The starting design is a helical minibinder of 93 residues, and its target is a hydrogenase maturation protease from Desulfobacterales. All structures and binding effects described here are computed, not measured.

Target: MSHNAKKRIVCVGNRYRPEDSAGPMVYDQLVSDRLPRDIEVIDGGLAGLNLLRFIHGADRVVFIDAVNGFGPSNGVIVLDAKDASRHADTIFGHSAGLSYCLRVLPEVHDGKLPEIFVVGIEGTTDPDIILKAASMSLKIAAEGYSLK

Starting design: NEEKEFIKEAIQEIMDLLEEKGIDIDPIEDPEEDFLDALNDDDASKEEIQKEAKKFIAAAKDEVVKNLDEEEQVEFEILFKALLYLVLFENPQ

A model of the two together, with the target as the first chain:
Amino acid sequence: MSHNAKKRIVCVGNRYRPEDSAGPMVYDQLVSDRLPRDIEVIDGGLAGLNLLRFIHGADRVVFIDAVNGFGPSNGVIVLDAKDASRHADTIFGHSAGLSYCLRVLPEVHDGKLPEIFVVGIEGTTDPDIILKAASMSLKIAAEGYSLK
Amino acid sequence: NEEKEFIKEAIQEIMDLLEEKGIDIDPIEDPEEDFLDALNDDDASKEEIQKEAKKFIAAAKDEVVKNLDEEEQVEFEILFKALLYLVLFENPQ
Repeated sequence: MSHNAKKRIVCVGNRYRPEDSAGPMVYDQLVSDRLPRDIEVIDGGLAGLNLLRFIHGADRVVFIDAVNGFGPSNGVIVLDAKDASRHADTIFGHSAGLSYCLRVLPEVHDGKLPEIFVVGIEGTTDPDIILKAASMSLKIAAEGYSLK
Repeated sequence: NEEKEFIKEAIQEIMDLLEEKGIDIDPIEDPEEDFLDALNDDDASKEEIQKEAKKFIAAAKDEVVKNLDEEEQVEFEILFKALLYLVLFENPQ
């Protein structure tokens, strides 16, 4: 099936670069388990323009990506599209690829934009953190997330 | 700069997707090279880069329309529109 599911988890990264492999590792974790029927998990590959194809037709998309510059936490952070699309001045910088995609999205998307969240993994690929990110991504894909 | 590198990677992504879909990329390779040359030319104007981007997109779109179904055409149209937007508004120096 092509990308017909309305709720999607898109794992972003380069599995051949340890510092950018968290998304691919979450992908591997998610596909090893039984998934809810209404949620699709997508290997999004590198954080490039290609990601825009995975947004078309969705109601909600959760991107999973390695992130930097969000503080001393060795954990999982959740951002909405607005926070993720702004390239904030950070000491180490966020991946510019996903930020460019999210910035371009309102200008090229036909119709209503889906809800978009980013589950960022900073500074680690510890199995417990990968499992946490996978679990959070499933919950957010199913239910959405409040960032109040 | 970082924006130019993102655009070059986008060109490569599009070429890779075309090959993945079984499209003959030979007609697109010269426009691709010309667009990359403009991006790599420090003296190229914004207008020159835009012109080469449009030529590349037109060549790629011609092959997409000839060879792919309407749903696949929509996928590529999203990418072409995004690529053009980046060149027009996030233009490399």

The binder lays helices 1 and 4 against the target. Helix 1 runs past target G48, L49, N50 and Y100, while helix 4 reaches from target R53 and H56 across to V104, V108 and D110. Every mutation is in the binder, and each mutant is compared with its parent, the best design so far.

## Mutant 1: Y85W

Y85, on helix 4, rests against target V104 and E107. It would seem that Y85W leaves predicted affinity about where it was. The larger ring meets the same partners, and the parent is kept.

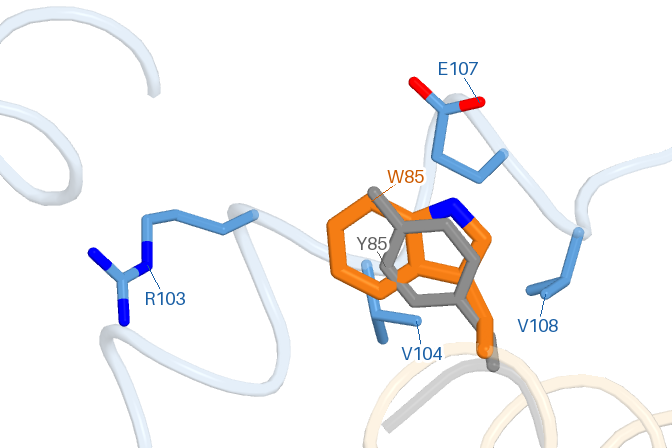
Y85W beside target R103, V104, E107 and V108, with the old side chain gray, the new one orange and target residues blue. Only one of the repeated predictions is pictured each time, with dashes for its possible hydrogen bonds; the description keeps to bonds found in a majority of the models.

## Mutant 2: E2A, E3D, F6M, L17I

On helix 1, E2 grazes target A96 and Y100, E3 touches Y100, F6 nestles among G48, L49, G97 and Y100, and L17 meets R53. With these mutations, the complex is predicted to form less readily. A2 and D3 lose contact, M6 holds only target Y100, and I17 adds target N50. Losing the broad phenyl ring is a plausible cause, though it is not tested alone.

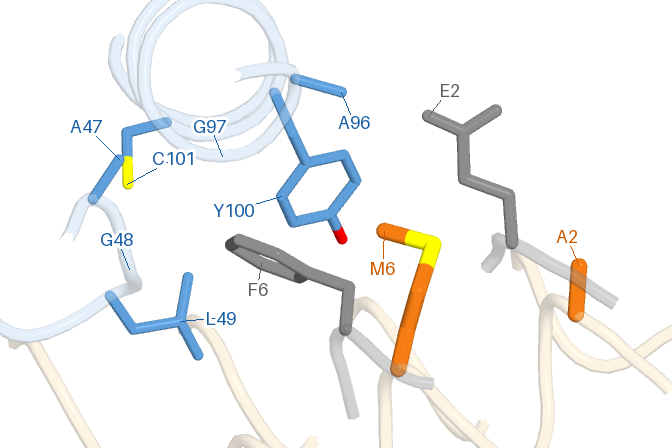
F6M and E2A near target G48, L49, A96, G97 and Y100.

## Mutant 3: E3V, F6N, L17D, Y85K

E3 and F6 share target Y100, L17 lies against target R53, and Y85 covers target V104 and E107. Predicted binding of this mutant is greatly diminished, and no reliable bound structure emerges. Making three large hydrophobic residues polar probably strips away too much packing.

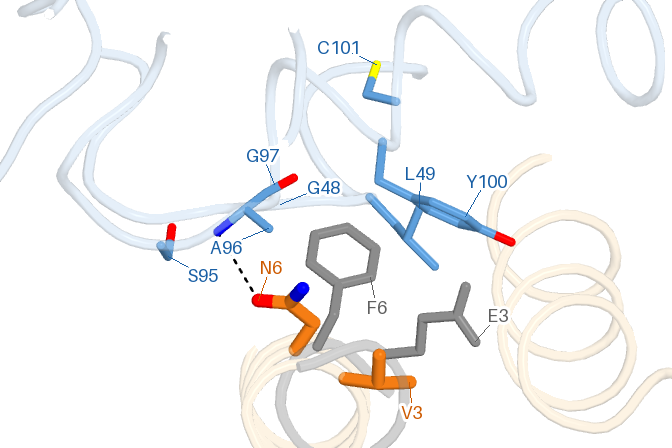
F6N and E3V with target G48, L49, G97 and Y100.

## Mutant 4: P27N, E52H, Y85F

P27 and E52, on helices 2 and 3, have no lasting target contact, whereas Y85 touches target V104 and E107. These mutations appear to leave computed affinity much the same, so the parent stays. F85 keeps both partners, suggesting that the tyrosine hydroxyl is dispensable.

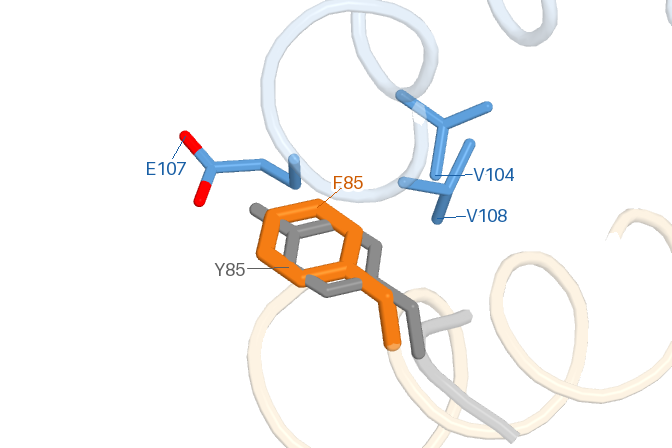
Y85F beside target V104, E107 and V108.

## Mutant 5: E75I

E75, on helix 4, packs against target R53 and forms a salt bridge with it. Upon E75I, the modelled complex forms more readily, and this mutant becomes the parent. I75 touches both target R53 and H56. Binder E90 gains a salt bridge to target R103, while binder K81 loses its bridge to target D110. An exposed charge pair competes with water, so covering the arginine stem and histidine ring may be worth more.

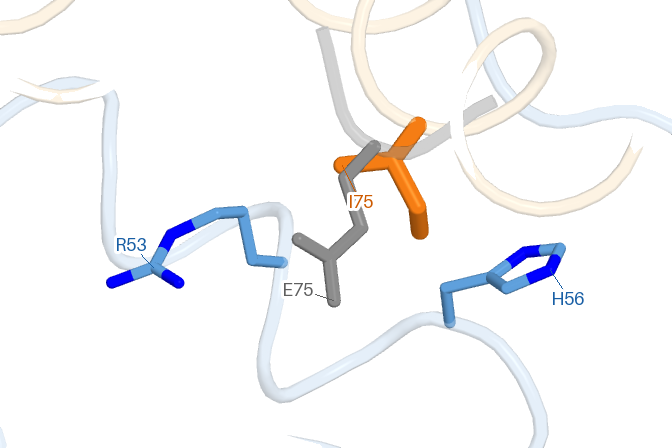
E75I next to target R53 and H56.

## Mutant 6: F6W, I75N, I78S

F6 sits among target G48, L49, G97 and Y100, I75 covers R53 and H56, and I78 meets L52 and H56. Computed binding is sharply diminished, leaving no trustworthy pose to inspect. Tryptophan may crowd the site, or the small polar residues may undo the packing of helix 4.

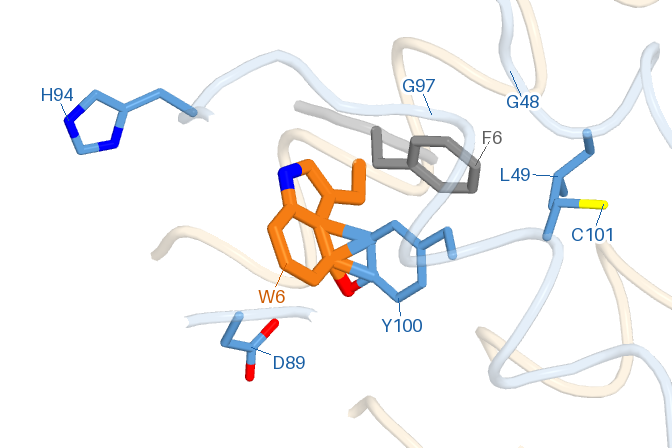
F6W among target G48, L49, G97, Y100 and C101.

## Mutant 7: I78L, Y85W, L86Y

Along helix 4, I78 contacts target L52 and H56, Y85 contacts V104 and E107, and L86 contacts V104. It would seem that these mutations raise predicted affinity, and all three are carried forward.

L78 now lies between target L52 and V108, and W85 keeps the same partners. Y86 packs against target Y100 and V104 and hydrogen-bonds to the Y100 backbone. Binder V74 reaches target H56, and the K81 salt bridge returns. Since Y85W alone was neutral earlier, positions 78 and 86 are the likelier contributors.

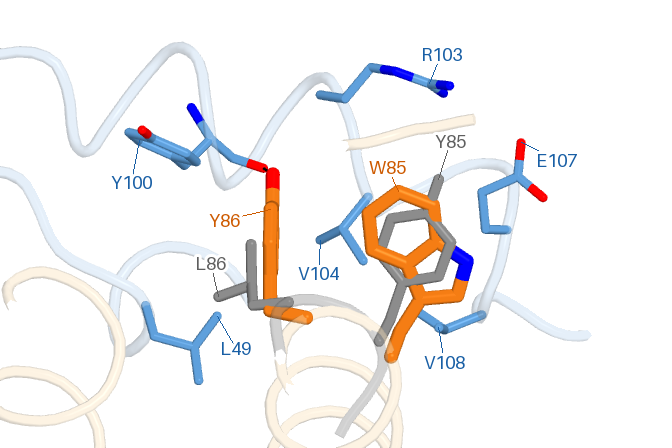
L86Y and Y85W facing target Y100, V104, E107 and V108.

## Mutant 8: V74K

V74, on helix 4, leans on target H56. Upon V74K, the complex is expected to form about as readily, and the parent is retained. K74 still touches the histidine, presumably through its hydrocarbon stem. A new hydrogen bond from binder E71 to target H56 brings no clear benefit.

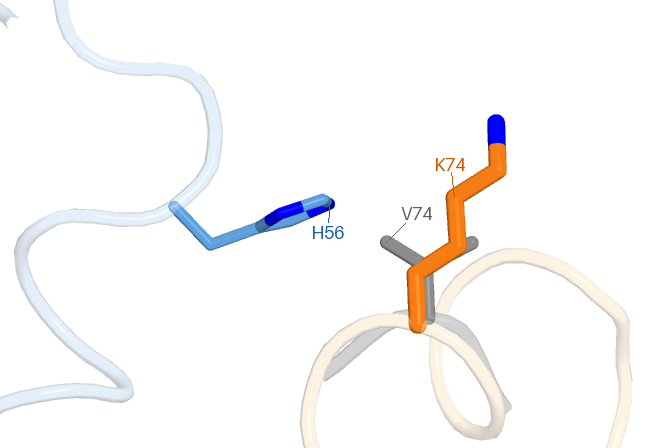
V74K beside target H56.

## Mutant 9: A10G

A10 points from helix 1 onto target L49. In mutant A10G, predicted binding is enhanced, making it the new parent. G10 hardly meets the leucine, but binder I14 and L83 now do, and binder F6 reaches target C101. Glycine usually destabilizes a helix, yet removing the methyl group here may let target L49 settle deeper between helices 1 and 4.

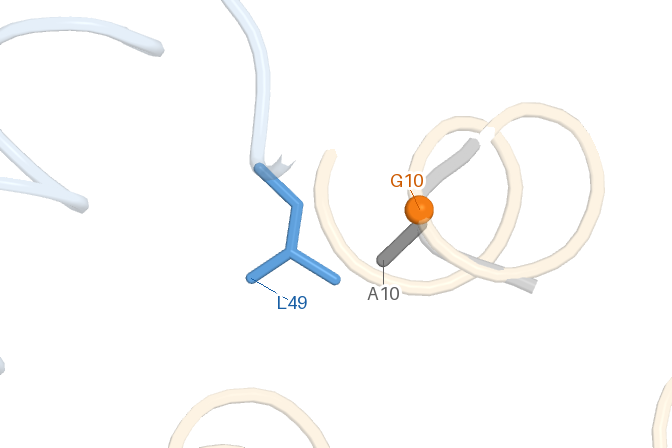
A10G opposite target L49.

## Mutant 10: K81D

K81, on helix 4, lies along target V108 and forms a salt bridge with target D110. K81D appears to leave predicted affinity far lower, with no dependable pose. Mutant 5 tolerated losing this bridge, so the likelier trouble is placing a negative charge near D110 while also removing the stem that covers V108.

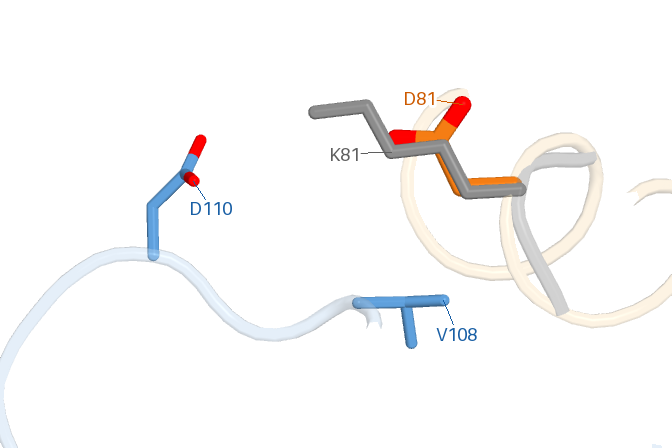
K81D laid onto the parent's pose, near target V108 and D110.

## Mutant 11: N40S

N40, on helix 2, makes no persistent contact with the target. Upon N40S, the modelled complex forms about as readily. Serine is likewise out of contact, and the parent stands.

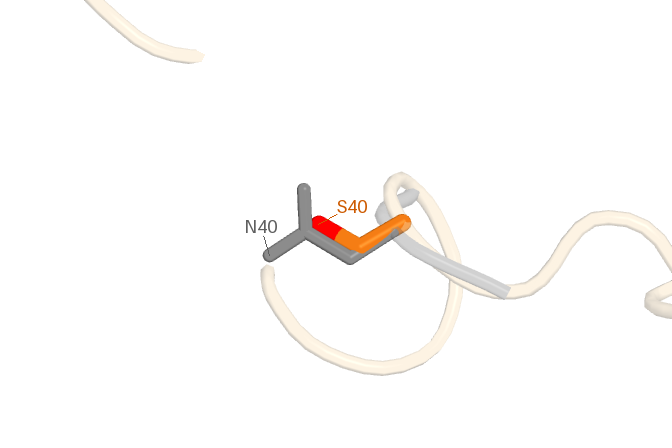
N40S, with no target residue near enough to draw.

## Mutant 12: E2R, E3S, E72Y, L78D

E2 and E3 touch target Y100, with E2 near the like-charged target D89. E72 brushes target M1, and L78 sits between target L52 and V108. Predicted binding of this mutant is diminished.

R2 keeps target Y100, S3 nearly loses it, and Y72 rests on target M1. D78 trades its hydrophobic partners for hydrogen bonds to target H56 and H109. These may not repay the lost packing and the cost of drawing a carboxylate out of water.

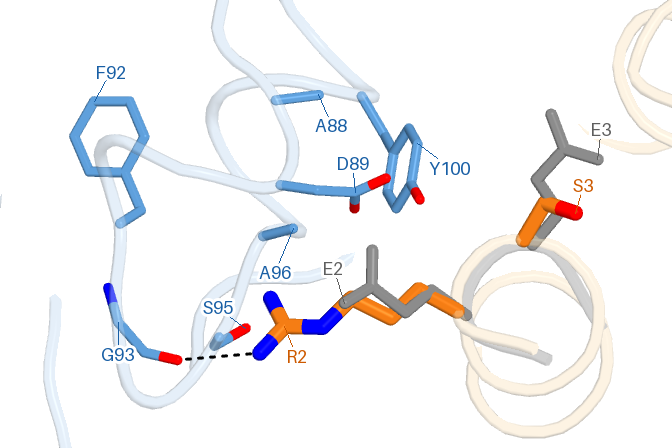
E2R and E3S near target D89, A96 and Y100.

## Mutant 13: E2P, E3V, S45T, E72D

E2 and E3 again start against target Y100, with E2 close to target D89. S45 lies in a loop off the interface, and E72 skims target M1. It would seem that this set leaves computed affinity higher, and all four mutations pass to the new parent.

P2 only grazes the target, V3 packs against target Y100, and T45 and D72 make no lasting contact. Binder L78 also gains target L105. Relieved repulsion and a nonpolar partner for Y100 could explain the gain, but neither is isolated.

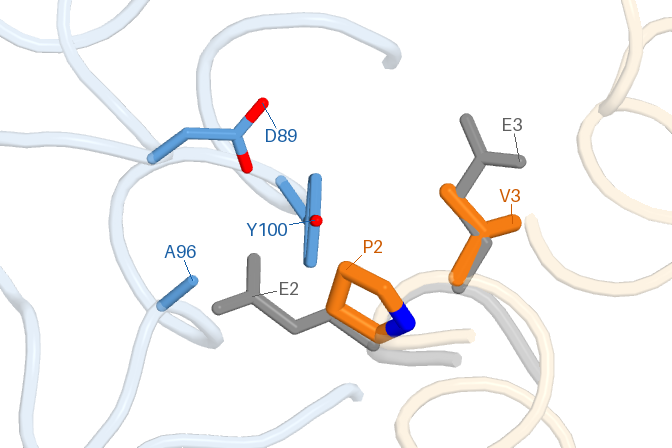
E2P and E3V with target D89, A96 and Y100.

## Mutant 14: V74K, L78I, Y86H

V74 touches target H56, L78 contacts L52, L105 and V108, and Y86 packs against Y100 and V104 while bonding to the Y100 backbone. With these mutations, the complex is predicted to form less readily.

K74 loses contact, I78 exchanges target L105 for H56, and the K81 salt bridge disappears. H86 keeps the contacts of tyrosine, including the hydrogen bond. Because V74K alone was neutral, a poorer fit at 78 or 86 is the likelier cause.

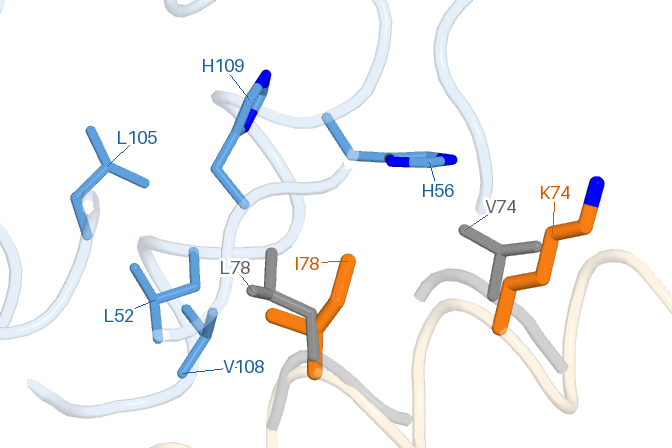
L78I and V74K near target L52, H56, L105 and V108.

## Mutant 15: Y86L

Y86 supplies ring packing against target Y100 and V104, along with its backbone hydrogen bond. In mutant Y86L, modelled binding is diminished. Leucine cannot make that bond and only skims target L49 and Y100. Binder F6, I14 and L78 lose contacts too, suggesting that tyrosine helps seat both helices.

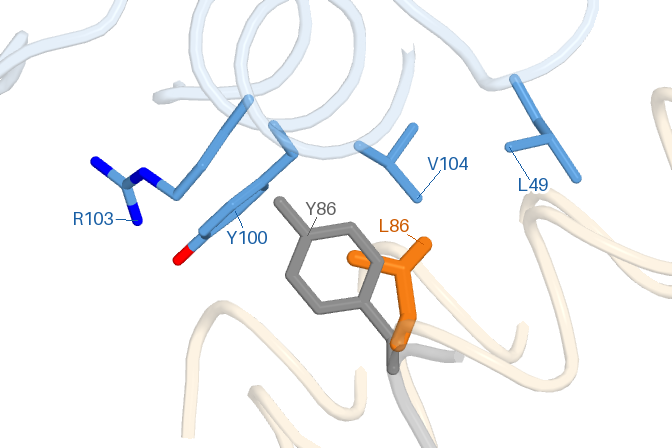
Y86L beside target L49, Y100 and V104.

## Mutant 16: I75A

I75 spans target R53 and H56. It would seem that I75A lowers predicted affinity. Alanine scarcely reaches R53, and binder L78 loses target L105. Taken with E75I, this suggests that the position needs nonpolar bulk as well as the absence of charge.

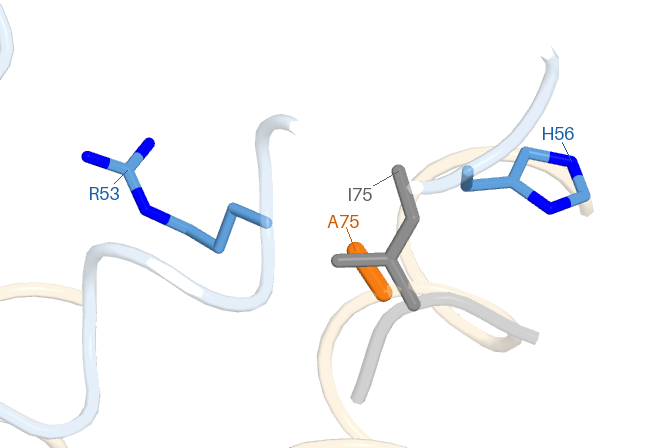
I75A opposite target R53 and H56.

## Mutant 17: E13D, I14K, Y86F, P92G

On helix 1, E13 hydrogen-bonds to the backbone of target L49 and N50, and I14 packs against L49. Y86 bonds to the target Y100 backbone, while loop residue P92 is out of contact. Upon these mutations, the computed complex forms far less readily.

D13 retains only a backbone hydrogen bond with target N50, and K14 merely brushes L49 and N50. F86 packs but has no hydroxyl to donate. Lost hydrogen bonds and a charge beside target L49 may all contribute.

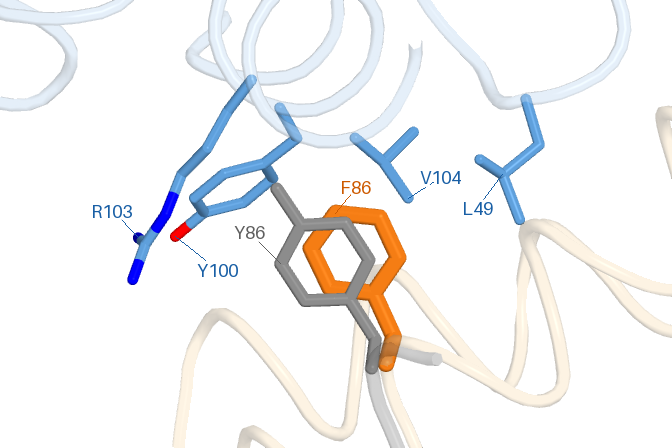
Y86F with target L49, Y100, R103 and V104.

## Mutant 18: D34N, E47A, Q50E, V74K

D34, E47 and Q50 lie on helices 2 and 3, off the interface, and V74 meets target H56. Predicted binding of this mutant is roughly preserved, so the parent stays. The first three positions remain out of contact, and K74 behaves as it did alone.

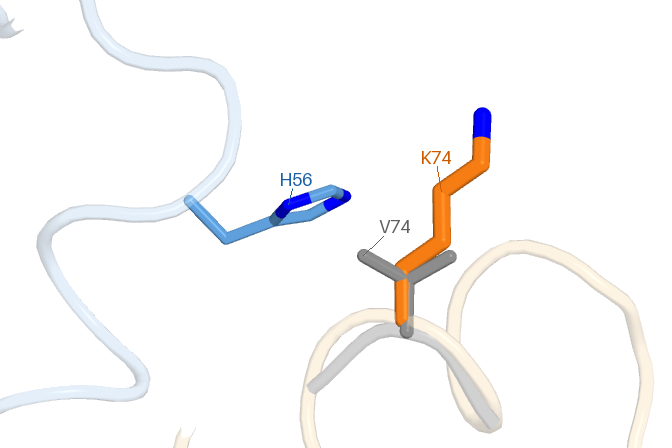
V74K against target H56.

## What the target asks of a binder

The best design is mutant 13, which carries E2P, E3V, A10G, S45T, E72D, E75I, I78L, Y85W and L86Y. Its interface is modelled with confidence, and its predicted binding is far better than at the start.

Final design: NPVKEFIKEGIQEIMDLLEEKGIDIDPIEDPEEDFLDALNDDDATKEEIQKEAKKFIAAAKDEVVKNLDEEDQVIFELLFKALLWYVLFENPQ

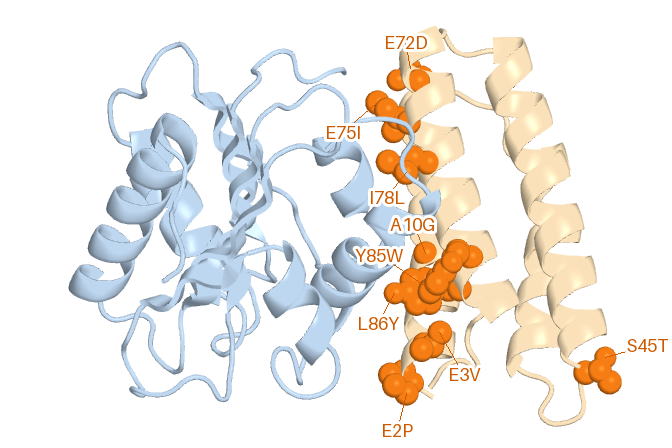
The final complex, with the target pale blue, the binder pale orange and side chains that differ from the start as orange spheres.

The predictions favor close hydrophobic packing with a few well-placed polar groups. On helix 1, they favor glycine at 10, apparently making room for target L49. The best design surrounds that leucine with binder F6, I14, L79 and L83, and uses E13 to bond to its backbone. Uncharged residues at 2 and 3 seem to suit target D89 and Y100, though that evidence comes from combined mutations.

On helix 4, single mutations support isoleucine at 75 over target R53 and H56, lysine at 81 beside target V108 and D110, and tyrosine at 86 against target Y100. Leucine at 78 seems to fit target L52, L105 and V108. Position 85 accepts tyrosine, phenylalanine or tryptophan, position 74 accepts valine or lysine, and the changes tried on helices 2 and 3 matter little.

The predictions disfavor aspartate at 81 and smaller side chains such as alanine at 75 or leucine at 86. Less certainly, they also disfavor replacing F6, shortening E13, or putting polar side chains at 14, 17 and 78.